The starting design is a nanobody modelled against a eukaryotic UBC core domain-containing protein, where it sits across a helix and a nearby loop. All structures and binding effects here come from computation, and none has been measured.

Target: MQLSYIPRNFKLLEELEKGEKGIGDGTCSYGLSNGEDIYMSDWNGTIIGPPGTIHENRIYSLKLYCDENYPNNPPTVHFISRINLPCVNQHTGKVEPSRLSCLSQWKSSNSLEDILVDLRREMANAVNKKLPQPPEGSTF

Starting design: QLQLVESGGGLVQAGGSMRLSCAASRNIRYDLVGWHRQAPGKQRELVAKILLRLMAYADSVKGRFTISRDNTKNTVYLQMNSLKVEDTAVYYCAALDMINLESYWGQGTQVTVSS

Residues are numbered sequentially along each chain, without an antibody scheme, and all mutations are in the binder. In CDR1, R29 forms a salt bridge with target E17, while Y30 lies against the helix. In CDR2, L52, R53 and L54 gather around target L16 and E20, and K49 pairs with target E36. In CDR3, L96, M98 and I99 cover the target's nonpolar F10, L13 and I38. Each mutant is built from and compared with the reference, the best design so far.

Is the effect of R53A on affinity positive, negative or null?

Prediction: Positive, and this mutant becomes the reference. Like arginine, alanine rests against target E20 and makes a backbone hydrogen bond to it. A long side chain appears unnecessary here, though the unchanged contacts do not explain the gain.

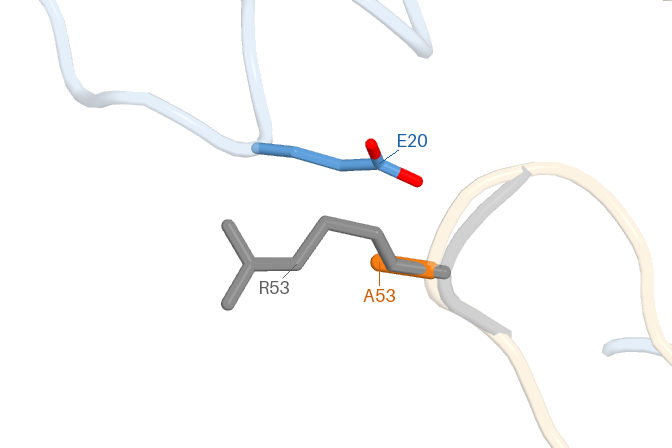
R53A beside target E20, with the old side chain gray, the new one orange and the target's residues blue. Each close-up shows one of several predicted models, with close polar atoms joined by dashes; the description keeps to bonds found in a majority of the models.

Does L54S compromise binding?

Prediction: Yes, modelled binding is severely compromised. The leucine leans on L16 of the target helix, whereas the mutant cannot be placed reliably. Serine is probably too short to keep that contact or reach another.

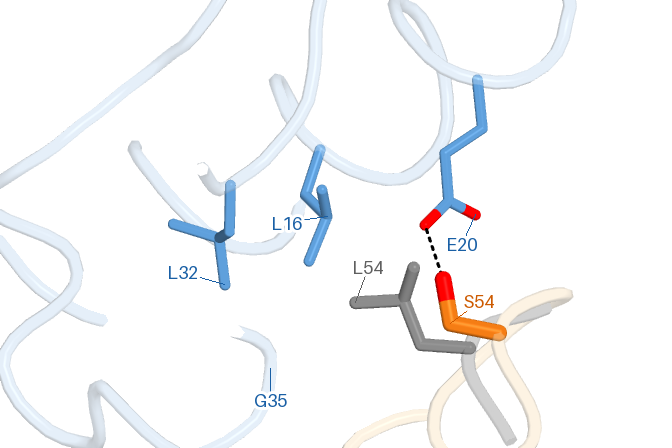
L54S with target L16, E20, L32 and G35.

Would the I99P mutant bind better or worse than the reference?

Prediction: Far worse, with no dependable pose. I99 touches target F10 and hydrogen-bonds through its backbone to target N9. Proline has no amide hydrogen and restricts the backbone, so it may upset both that bond and the shape of CDR3.

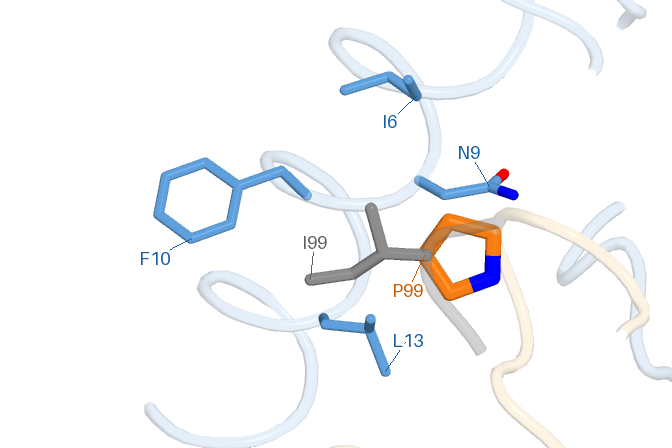
I99P laid onto the reference pose, with target I6, N9, F10 and L13.

Does L101Q leave the target bound more firmly?

Prediction: No, much less firmly. L101 in CDR3 lies against Y39 of the target loop, and with glutamine the binder's position becomes uncertain. A polar amide is likely a poor substitute for leucine next to an aromatic ring.

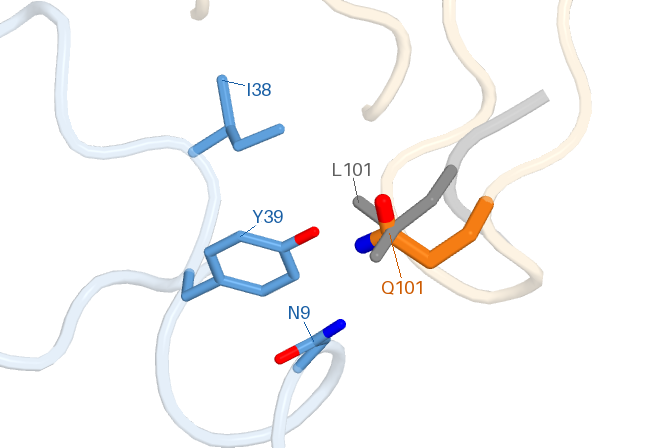
L101Q with target N9, I38 and Y39.

Is the effect of I99L positive, negative or null?

Prediction: Negative. Leucine still meets target F10 and touches N9, but the backbone hydrogen bond to N9 disappears, and binder M98 loses contact with target M40. Isoleucine's branch close to the backbone may help hold this stretch of CDR3 in place.

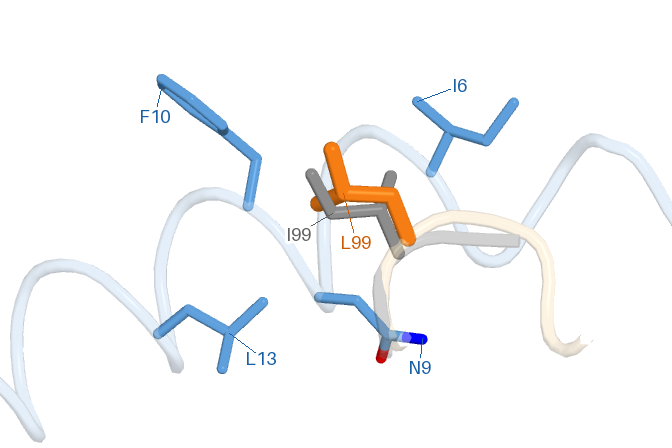
I99L with target I6, N9, F10 and L13.

Is binding compromised by L101I?

Prediction: Yes, it is expected to weaken. Leucine's contact with target Y39 gives way to an uncertain pose. Since isoleucine is just as large and similarly nonpolar, side-chain shape seems to matter at this position.

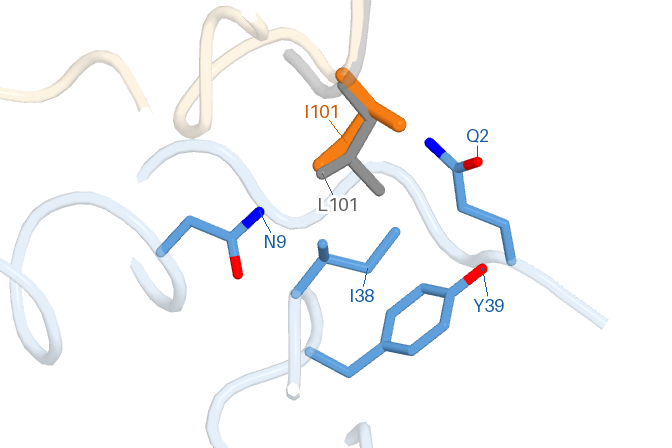
L101I with target Q2, N9, I38 and Y39.

Would a mutant with both M98S and E102D bind better or worse?

Prediction: Much worse than the reference, and it cannot be positioned with confidence. M98 spans target L13, I38 and M40, linking helix and loop, while binder E102 has no lasting target contact. Losing methionine's nonpolar reach is the likelier cause, but neither mutation is tested alone.

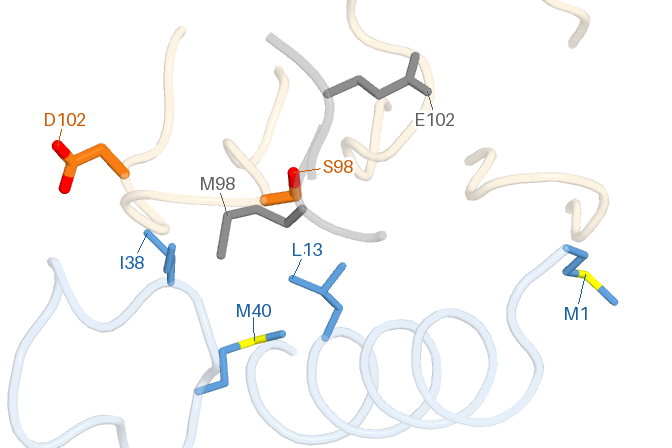
M98S and E102D with target M1, L13, I38 and M40.

Is the target held more firmly with L52K?

Prediction: No, far less firmly. L52 nestles against target L16 and E17, and the mutant has no convincing placement. Lysine might look attractive near a glutamate, but this spot probably depends on close nonpolar packing, where burying a charge is costly.

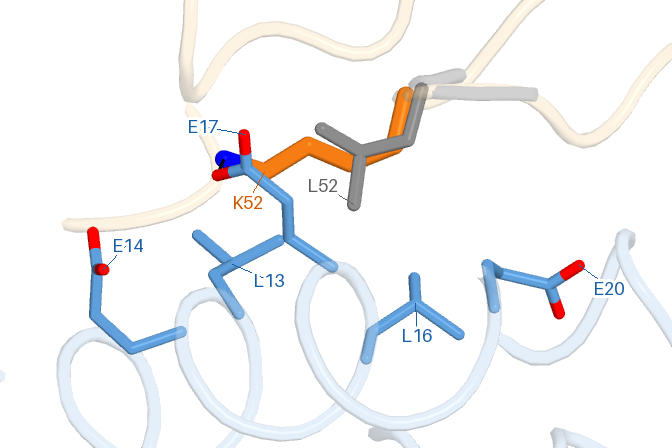
L52K with target L13, E14, L16, E17 and E20.

What effect does Y30V have on affinity?

Prediction: A strongly negative one, leaving the pose unresolved. Y30 covers target F10, L13 and E14 and hydrogen-bonds to E17. Valine has neither the broad ring nor the hydroxyl, so it presumably gives up both kinds of contact with the helix.

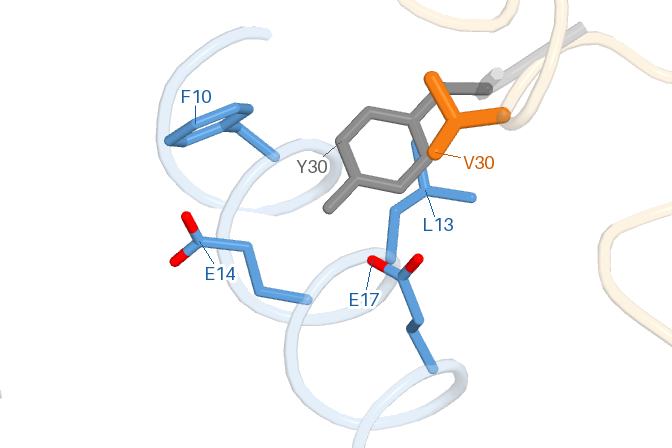
Y30V laid onto the reference pose, with target F10, L13, E14 and E17.

Do L51F and L52I together compromise binding?

Prediction: Yes, computed binding falls sharply, and no reliable pose emerges. In the reference, L51 only grazes target L13, L16 and E20, while L52 presses on target L16 and E17. A bulkier ring or altered branching could distort CDR2, but the two effects cannot be separated.

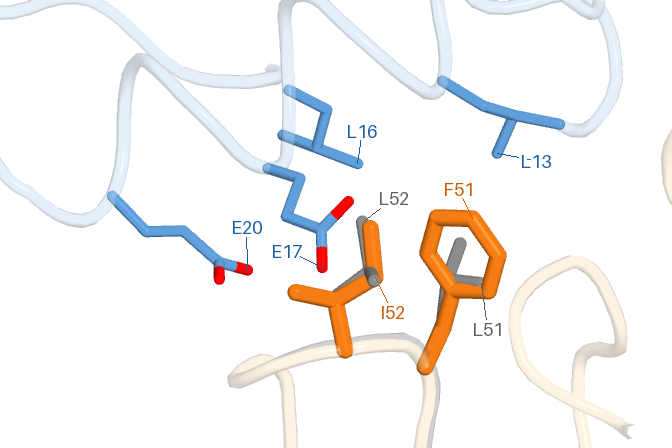
L51F and L52I laid onto the reference pose, with target L13, L16, E17 and E20.

Would A53R combined with A56T bind better or worse than the reference?

Prediction: Better, and both mutations are carried forward. The restored arginine keeps the same contacts with target E20, while T56 brushes target E36, where alanine had no steady partner. This mutant outranks the starting design and differs from it only by A56T, which points to the threonine, although so light a contact explains little.

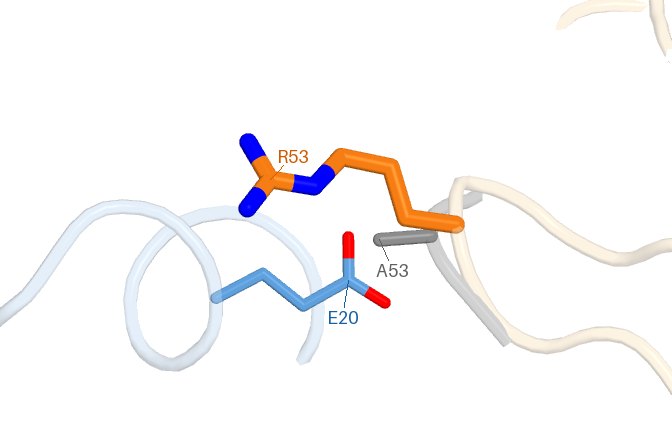
A53R beside target E20.

Does N100M give a firmer hold on the target?

Prediction: No, about as firm, so the reference stays. N100 only skims target I6. Methionine settles against target M1 and I6, and binder I99 gains contact with target L13, yet the extra packing brings no evident benefit.

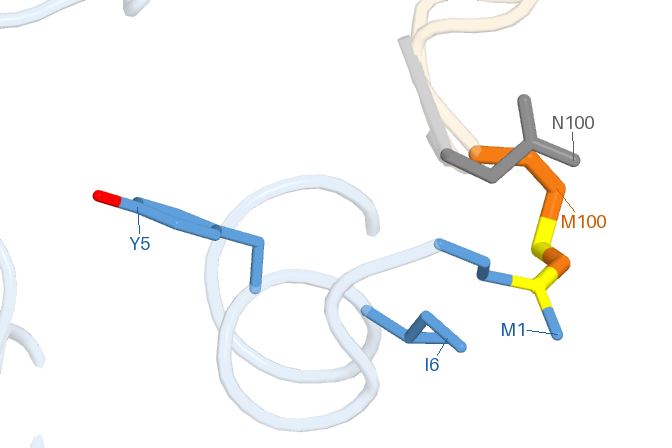
N100M with target M1, Y5 and I6.

Is the effect of N100S on affinity positive, negative or null?

Prediction: Negative. Serine loses the light touch on target I6, and neighbouring binder I99 loses its backbone hydrogen bond to target N9. The same bond disappears with I99L, which suggests that it matters and that position 100 can influence it through the loop's shape.

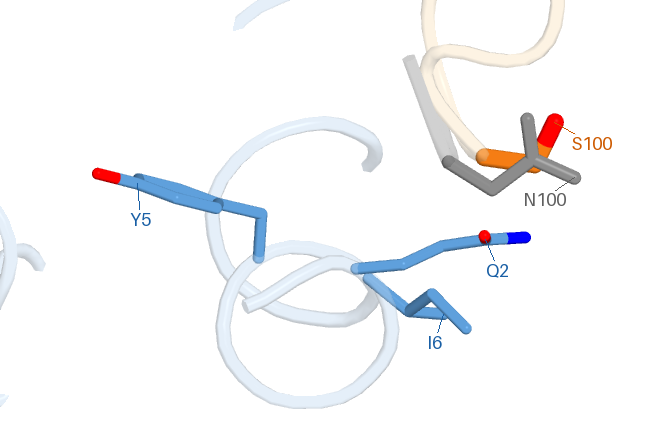
N100S with target Q2, Y5 and I6.

Does L54R compromise binding?

Prediction: It doesn't; it strengthens modelled binding, and this mutant becomes the reference. In place of leucine's contact with target L16, arginine hydrogen-bonds to the backbone of target L32 and lies against G35. Binder R53 also gains contact with target K21. Unlike serine, arginine seems long enough to replace the lost packing with a polar anchor.

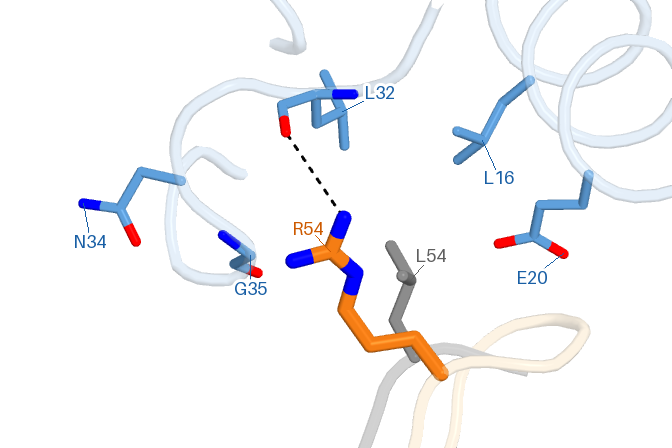
L54R with target L16, E20, L32, N34 and G35.

Would the N100D mutant bind better or worse?

Prediction: Neither; about the same, and it is not kept. N100 has no steady target contact in this reference. Aspartate touches target I6 and makes a backbone hydrogen bond to target Y5, which binder L101 now also meets. Binder R53 loses its contact with target K21, however, so gains and losses may cancel.

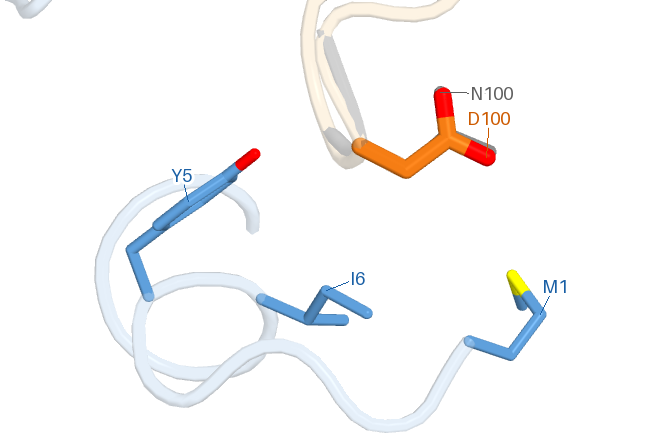
N100D with target M1, Y5 and I6.

Does R53A, made in the current reference, leave the target bound more firmly?

Prediction: No, about as firmly, so arginine stays. Alanine gives up the packing against target E20 and K21 but retains the backbone hydrogen bond to E20. That bond may be this position's main contribution, and the earlier advantage of alanine does not carry over to this background.

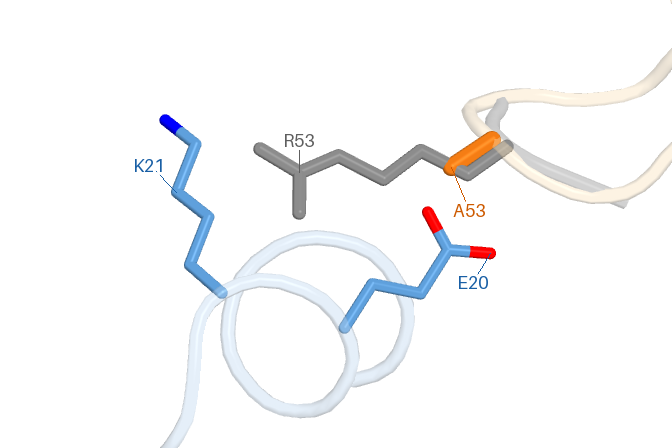
R53A with target E20 and K21.

Is the joint effect of D31F and R53A positive, negative or null?

Prediction: Essentially null, and neither is kept. Binder position 31 makes no persistent target contact as aspartate or phenylalanine, and A53 again keeps only its backbone bond to target E20. Since R53A alone behaves alike, the added ring appears to contribute little.

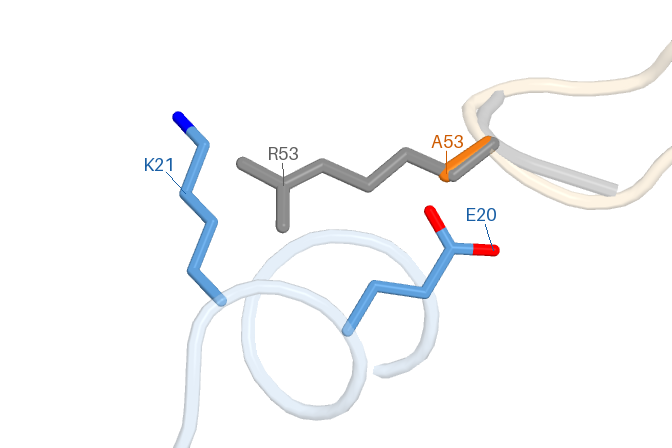
R53A in the double mutant, with target E20 and K21.

Is binding compromised by L51G?

Prediction: Yes, a large loss is expected, with no trustworthy pose. The faint contacts of L51 with target L13, L16 and E20 hardly account for this. The leucine may instead brace CDR2, which a flexible glycine would loosen.

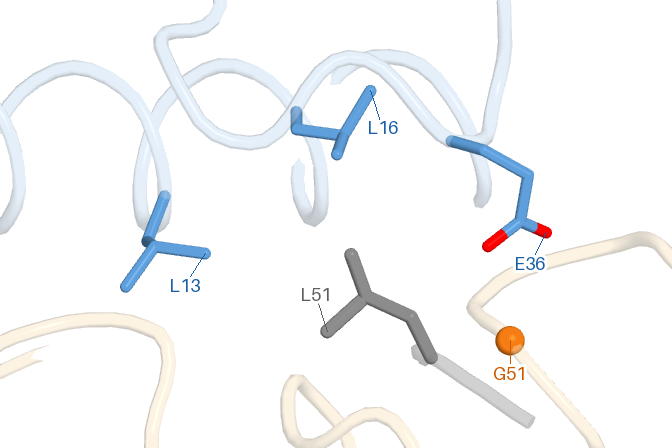
L51G with target L13, L16 and E36.

Which design ranks best overall?

It is the mutant carrying L54R and A56T relative to the start. It is predicted to bind far better than the starting design, with moderate confidence in its modelled interface.

Final design: QLQLVESGGGLVQAGGSMRLSCAASRNIRYDLVGWHRQAPGKQRELVAKILLRRMTYADSVKGRFTISRDNTKNTVYLQMNSLKVEDTAVYYCAALDMINLESYWGQGTQVTVSS

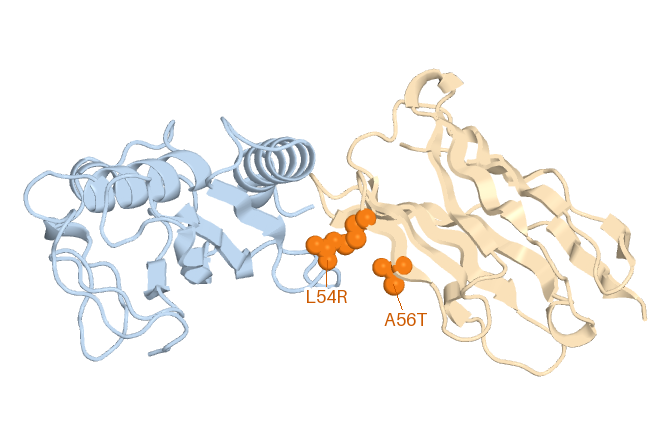
The whole final complex, with the target pale blue, the binder pale orange and the changed side chains, R54 and T56, as orange spheres.

What does this target want from a binder?

The predictions favor a closely fitted nonpolar core with polar anchors around it. On the target helix, they favor the binder's aromatic Y30 over F10 and L13, hydrogen-bonded to E17, and its L52 against L16. In CDR3, they favor a long methionine at 98 reaching target L13, I38 and M40, isoleucine at 99 with its backbone bonded to target N9, and leucine at 101 against target Y39. Binder L96 on target I38 and the salt bridges from binder R29 and K49 to target E17 and E36 persist, though no mutant tests them.

In CDR2, the predictions favor arginine at 54, reaching the backbone of target L32, along with threonine at 56 and leucine at 51. Binder position 53 accepts arginine or alanine, and position 100 accepts asparagine, methionine or aspartate, but fares worse with serine.

They argue against small replacements at binder positions 30, 51, 54 and probably 98, against lysine at 52, proline at 99 and glutamine at 101, and even against swapping leucine and isoleucine at 99 or 101. Extra contacts with the target's N-terminal residues bring no predicted gain.